# A minibinder against a Mycoplasmatota cytidine deaminase

The starting design was a 63-residue minibinder that sat against its target, a cytidine deaminase from Mycoplasmatota, using two helices and the loop between them. All structures and changes in binding described here were computed, and none was measured.

Target sequence: MIKQIKQLDMKHNELLRLLDKAYCVYSNFHVACILVDDQNKEYQGVNVEFASYPITLCAERNAIGTMITSSNSDHLPVIKQIHLMSDSNDSNASPCGMCRQALWEFSDDSTLITIYYKNQTKKTYQFKQLLPLGFNHKAMTAK

Starting binder: PPYSRREIEVMVELVRQDVAMIPSREEARRVGFREMQEILDNIGASEEDKERVLARLEEAFQQ

The two are predicted to dock like this:
Amino acid sequence: MIKQIKQLDMKHNELLRLLDKAYCVYSNFHVACILVDDQNKEYQGVNVEFASYPITLCAERNAIGTMITSSNSDHLPVIKQIHLMSDSNDSNASPCGMCRQALWEFSDDSTLITIYYKNQTKKTYQFKQLLPLGFNHKAMTAK
Amino acid sequence: PPYSRREIEVMVELVRQDVAMIPSREEARRVGFREMQEILDNIGASEEDKERVLARLEEAFQQ
Repeated sequence: MIKQIKQLDMKHNELLRLLDKAYCVYSNFHVACILVDDQNKEYQGVNVEFASYPITLCAERNAIGTMITSSNSDHLPVIKQIHLMSDSNDSNASPCGMCRQALWEFSDDSTLITIYYKNQTKKTYQFKQLLPLGFNHKAMTAK
Repeated sequence: PPYSRREIEVMVELVRQDVAMIPSREEARRVGFREMQEILDNIGASEEDKERVLARLEEAFQQ
């Protein structure tokens, strides 16, 4: 049952193919991101590493760059779905603090993030639940 | 506060997209409801919000 569902998961398969495109020769840690905006347009990003590690570009911010470059100047896109996959099989694969803030700039309260793992499991969160200021307290104490 | 209409819409759309390629309509519905229940549990939805979201998913599958 679980294997059948994951085999038909189009986003998981799309992310797997995208993951191979990451330029990660220094860490060998691949990350891929697909953003879906309020007009159902999709934007892709992979991590790109450099020998000077502090200038490494994360998959999430690269996907934002693709989104902005591809968008018309008349309407700023709103992210409604974030799809993220990495080589990790545990919960520490969520976006880092800087990537969460960058994604939030173009997100709203309805934005969902799904984190996909190489062991073919996934988890979906309300993106607002991952933000540092309100994640543990406001997301857990619904008013 | 209760989930907004937009929050529910994005959740329903996500699940419908995830099962869109399942050829059996009965299987797609079963998988979709299971996935939605898992999402709602993981995000800590109230029982009232769970009922609202699942009702909207049911409507989406009946069309």

Helix 1 lay across the target's strands, with binder V10, M11 and L14 gathered around target L112. Nearby, binder R6 and E13 formed salt bridges with target D108 and K80, respectively. Helix 2 ran along target K122 to Q129, and the loop reached target I5 and M10.

Each variant was built from the best design so far, called the current lead, and compared with it. Substitutions always refer to the binder.

## The faces of the two helices

The R6N, E35A variant was predicted to bind far worse and was dropped. R6 had paired with target D108 and hydrogen-bonded to target S110, while E35 on helix 2 had paired with target K122. The variant could not be placed reliably on the target. Neutral side chains cannot form those salt bridges, a plausible cause, though the share of each substitution is unknown.

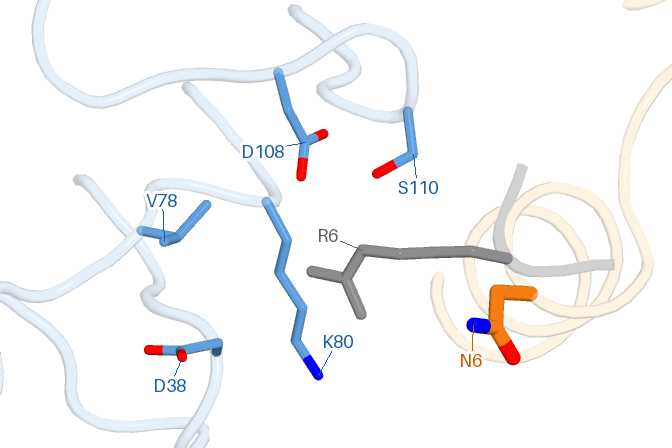
R6N overlaid on the earlier pose near target D108 and S110, with the old side chain gray, the new one orange and target residues blue. In every panel, a dashed line is a polar contact in that particular model; the text follows the consensus of the predictions, so the two can differ.

Following V10Y and N42Y, the modelled complex was far less stable, with no dependable binding position. V10 had rested against target K80 and L112, and N42 had hydrogen-bonded to the backbone of target T124. Tyrosine is much bulkier than either, so crowding at one or both sites is a reasonable guess.

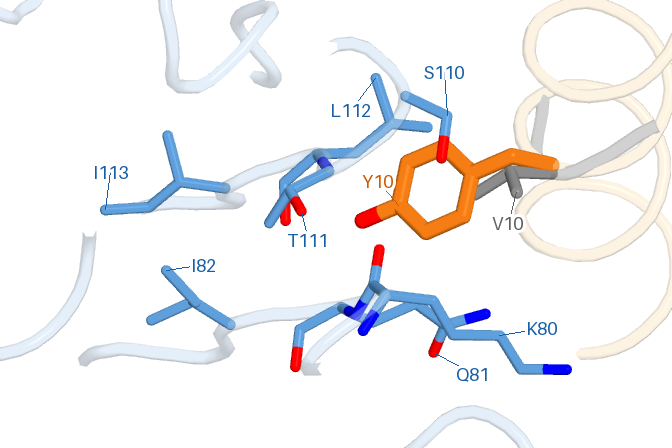
V10Y overlaid on the earlier pose among target K80, Q81, S110 and L112.

Think of V10N as a predicted upgrade to binding, and this variant became the current lead. Asparagine kept valine's contact with target L112 and added hydrogen bonds to the backbone of target K80 and S110. The site apparently offered polar backbone groups that valine could not satisfy but a compact amide could.

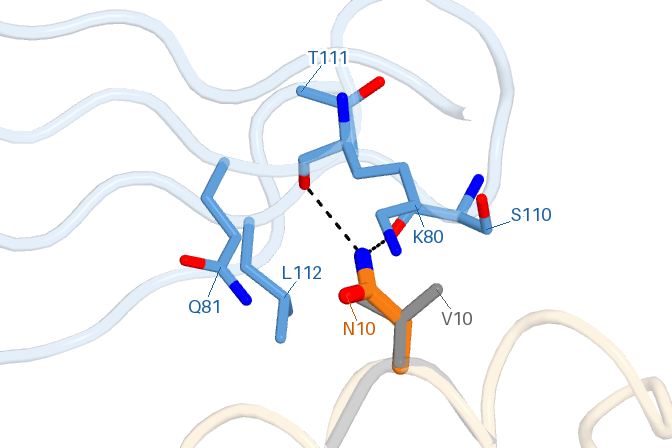
V10N beside target K80, S110 and L112.

The E13D, Q17K variant was a keeper, predicted to bind better. The shorter D13 retained the salt bridge to target K80 and gained a hydrogen bond to target Q81. Position 17 traded its bond to Q81 for one to target N40, although the lysine now sat near the like charge of K80. Binder N10 also bonded to Q81. The rearranged network seems to have outweighed any repulsion, but neither substitution can be credited alone.

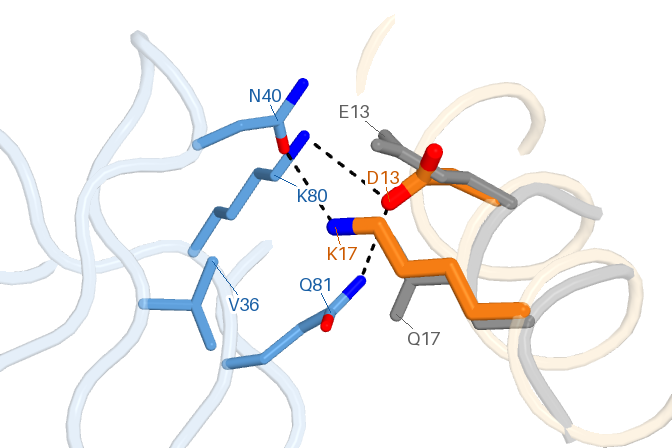
E13D and Q17K with target N40, K80 and Q81.

## The nonpolar contacts and their neighbours

Following I22W and I43H, the complex was predicted to be far less stable. In the loop, I22 had touched target I5. At the end of helix 2, I43 had lain against target Y125 and Q126, its backbone hydrogen-bonding to target Q129. No trustworthy arrangement emerged. Tryptophan may have been too large, or histidine a poor replacement for a branched hydrocarbon.

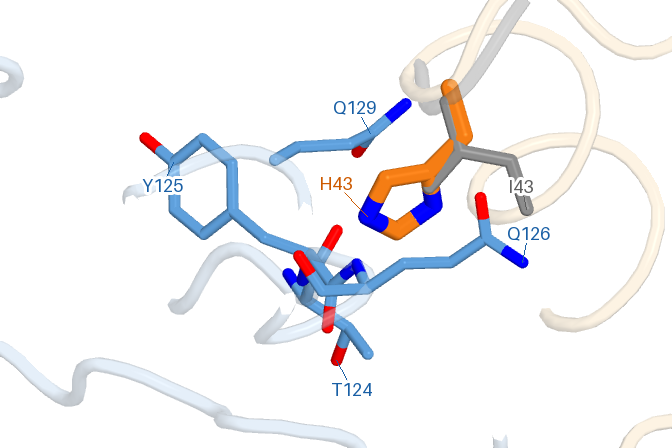
I43H overlaid on the earlier pose near target Y125, Q126 and Q129.

Think of M11Y, D13Y, K17L and D18Y together as a large downgrade to predicted binding. M11 had contacted target L112 and Q126, D13 and K17 had belonged to the network around target N40, K80 and Q81, and D18 had paired with target K122. The variant's placement was uncertain. Exchanging charged groups for rings and a leucine probably suited this polar surface poorly.

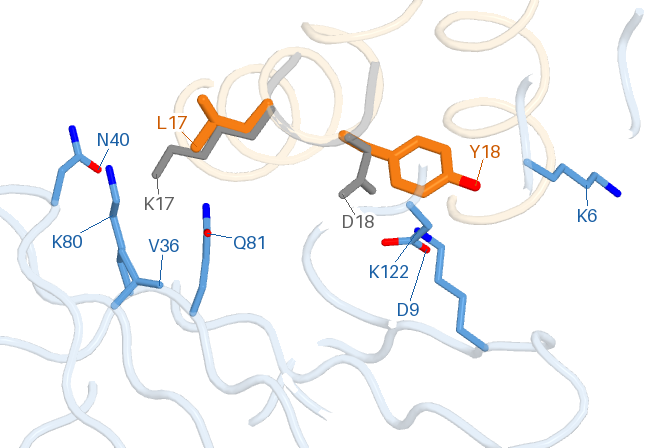
K17L and D18Y overlaid on the earlier pose near target D9, N40, K80 and K122.

The M11S, I43V variant was discarded, with far weaker predicted binding and no convincing fit. Both substitutions shortened side chains that had rested on the target, M11 on L112 and Q126, and I43 on Y125 and Q126. Smaller residues may have left gaps there, although valine is only one carbon short of isoleucine and may have contributed little to the loss.

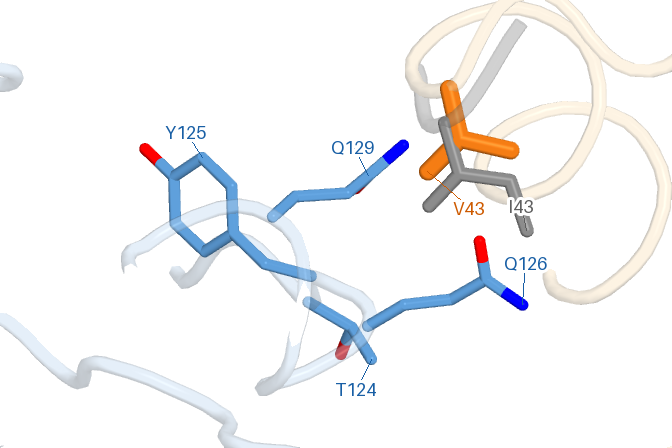
I43V overlaid on the earlier pose beside target T124, Y125 and Q126.

Following R34M, the modelled complex was less stable, and the current lead stayed. R34 on helix 2 had leaned on target I2, whereas methionine made no lasting contact with the target. Arginine's long stem can pack against a nonpolar residue, so its greater reach may have mattered.

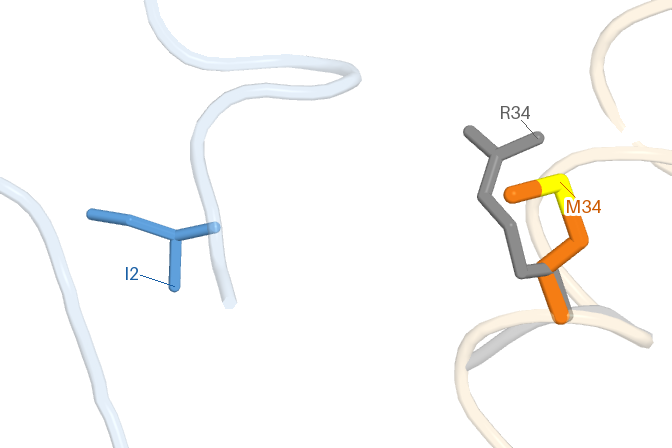
R34M near target I2.

## Along helix 1 and into the loop

Think of E7R, L14V, M21I and E27S as a steep downgrade to computed binding. E7 had touched target S110 and paired with target K128, L14 had covered target Q81 and L112, M21 had met target M10, and E27 had only grazed target I5. The binder found no clear seat. Reversing the charge beside K128 could have hurt, as could placing the shorter valine, which suits helices poorly, at the centre of helix 1.

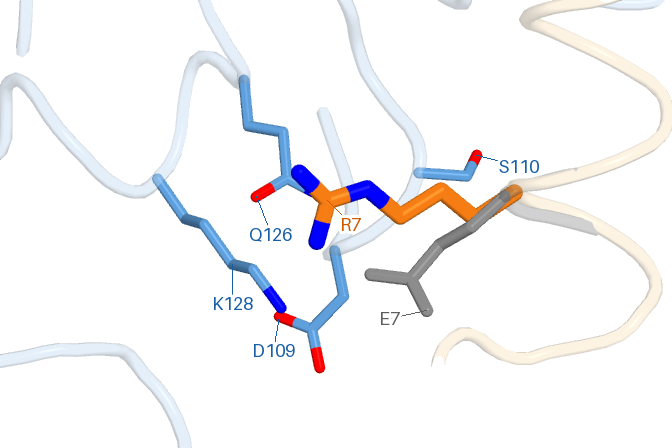
E7R overlaid on the earlier pose near target S110, Q126 and K128.

The R6P, D18S, E35R, N42D variant was expected to bind far worse, and its position was unresolved. The substitutions removed R6's partnership with target D108 and both acidic partners of target K122, putting a positive charge in place of E35. They also replaced N42, which had touched target K123 and bonded to the T124 backbone. With proline's effect on the helix also in play, no single cause could be identified.

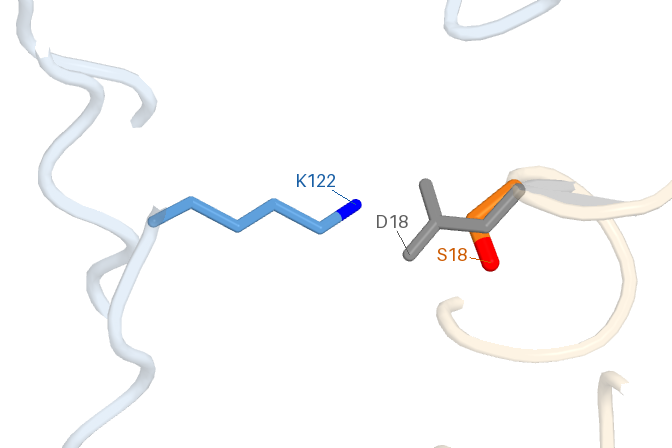
D18S overlaid on the earlier pose near target K122.

Following N10H and R30V, the predicted complex was far less stable. Histidine contacted target K80 and hydrogen-bonded to target S110, but lost asparagine's bonds to the K80 backbone and Q81, along with its contact with L112. Binder I22 also let go of target I5. Position 30 on helix 2 had no persistent target contact in either form, so the ring at position 10 is the likelier culprit, though an effect of valine on the helix remains possible.

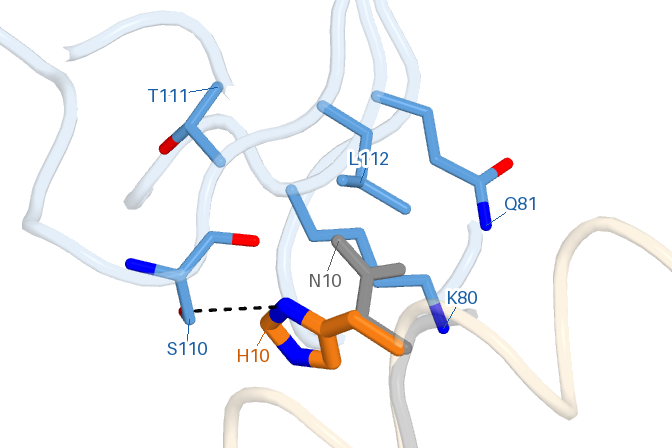
N10H among target K80, Q81, S110 and L112.

Think of D18E and M21E as a major predicted setback for binding. D18 had paired with target K122 while lying close to the negative target D9, and M21 had rested on target M10. No reliable model of the complex resulted. A longer acid might have worsened repulsion from D9, and a charge at position 21 might have been costly against a nonpolar surface.

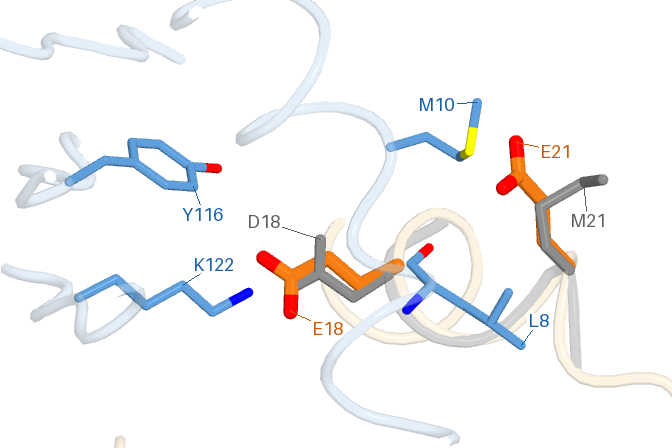
D18E and M21E overlaid on the earlier pose near target L8, M10 and K122.

## The binder's N-terminal end

The Y3F, E7T variant was predicted to bind better and became the current lead. Y3, just before helix 1, had packed against target Q126, which phenylalanine only brushed. T7 stayed on target S110 but gave up the salt bridge to target K128, and binder M11 lost contact with Q126. These contacts do not explain the gain, but they suggest that the K128 bridge was dispensable.

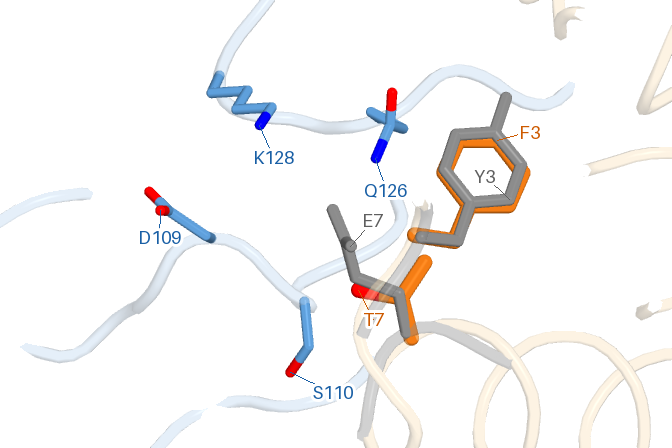
Y3F and E7T near target S110, Q126 and K128.

## The loop and the middle of helix 1

Following M11L and I22Y, the modelled complex was about equally stable, so neither was adopted here. Leucine sat on target L112 as methionine had. Tyrosine kept isoleucine's contact with target I5 and extended to target L8, without a clear overall benefit.

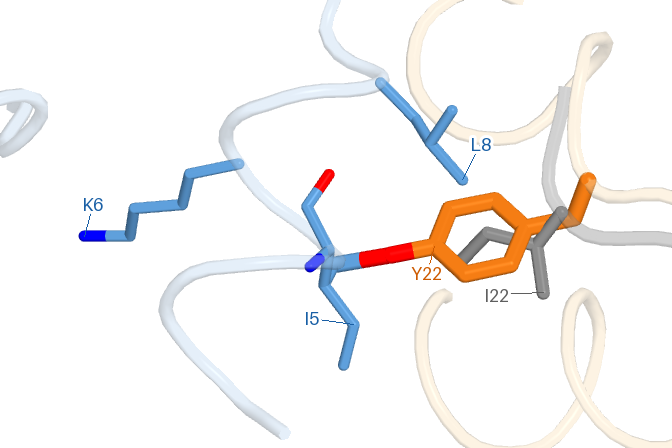
I22Y with target I5, K6 and L8.

Think of M11L, D18S, M21Q and I22Y as an upgrade to predicted binding, and all four were carried forward. L11 remained on target L112, Y22 moved from target I5 to L8, and Q21 preserved methionine's contacts with target L8 and M10. S18 only skimmed target L8, D9 and K122, shedding both the K122 salt bridge and the like-charge encounter with D9.

Since M11L and I22Y had been neutral as a pair, adding D18S and M21Q made the difference in this background. Relief of repulsion from D9 is a plausible reason, with binder E35 still partnering K122. The earlier variant containing D18S had also replaced E35, among other changes, which may explain its different fate.

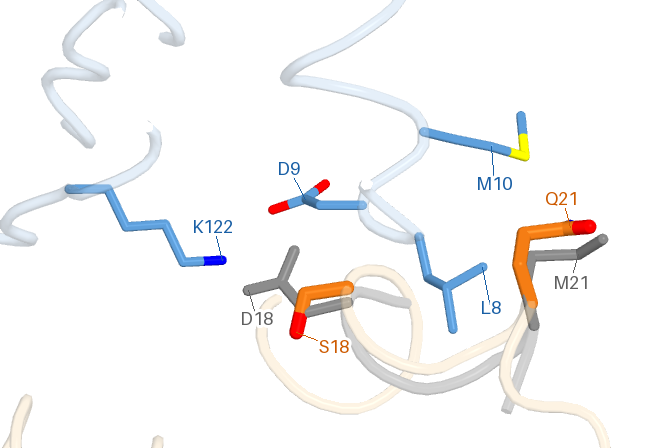
D18S and M21Q beside target L8, D9, M10 and K122.

The N10D, Y22G variant was set aside, with far poorer predicted binding. Aspartate touched target K80 and bonded to target S110, but lost the backbone hydrogen bonds and the contacts with target Q81 and L112. Unlike asparagine, its side chain cannot normally donate a hydrogen bond. Glycine lost Y22's hold on target L8, and binder T7, L14 and Q21 also lost contacts. A new bond from binder S18 to target K122 evidently did not compensate.

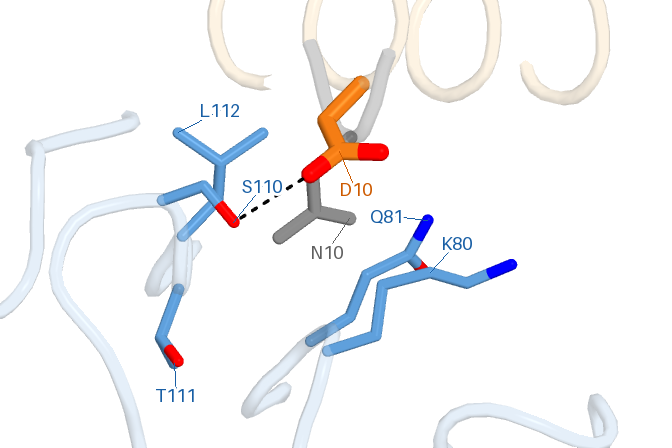
N10D among target K80, Q81, S110 and L112.

Following F3L, L11A, D13N and K17L, the computed complex was far less stable and had no well-defined arrangement. F3 had made only slight contact with target Q126, but L11 had covered target L112, D13 had engaged target K80 and Q81, and K17 had bonded to target N40. Losing nonpolar bulk, a salt bridge and a hydrogen-bond donor together probably weakened the middle of the interface.

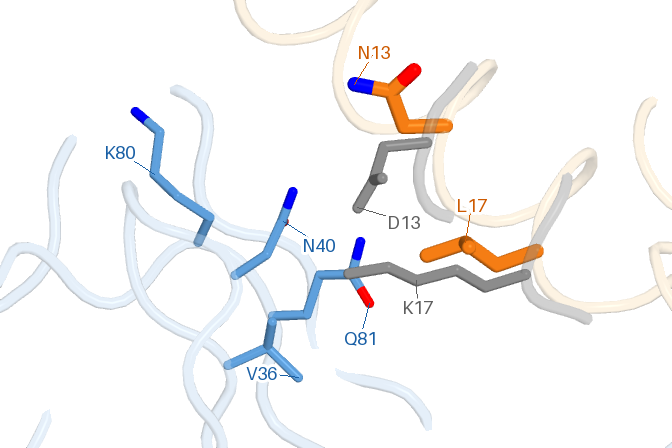
D13N and K17L overlaid on the earlier pose near target N40, K80 and Q81.

## The complete interface

The best design overall carried Y3F, E7T, V10N, M11L, E13D, Q17K, D18S, M21Q and I22Y. It was predicted to bind far better than the starting design, with a confidently modelled interface.

Final binder: PPFSRRTIENLVDLVRKSVAQYPSREEARRVGFREMQEILDNIGASEEDKERVLARLEEAFQQ

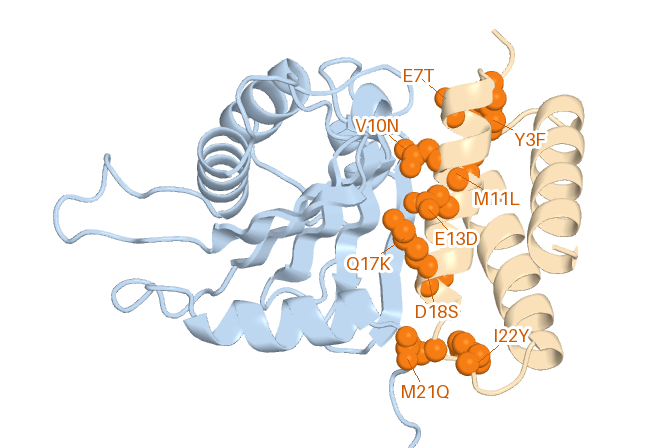
The whole final complex, with the target pale blue, the binder pale orange and side chains that differ from the start as orange spheres.

## What this target wants from a binder

The predictions favor a compact polar network on helix 1. The clearest case is asparagine at binder position 10, which bonded to target Q81 and the backbone of target K80 and S110. Binder D13 and K17 extended that network across target K80, Q81 and N40. Beside it, the models favor nonpolar cover for target L112, from leucine or methionine at position 11 and leucine at 14.

Around this centre, the preferred design kept binder R6 opposite target D108, E35 opposite target K122, and I39, N42 and I43 along target T124 to Q129. Position 34 was better as arginine than methionine. Small neutral residues served at 7 and 18, and Q21 and Y22 covered the patch formed by target L8 and M10. Most of these positions changed only in combination, and I39 never changed, so their individual importance is less certain.

The predictions argue against rings or an acid at position 10, small side chains at 11, loss of the charges at 13 and 17, and added negative charge near target D9 and M10. They do not favor keeping every salt bridge, since binder E7 and D18 were both replaced in variants predicted to bind better.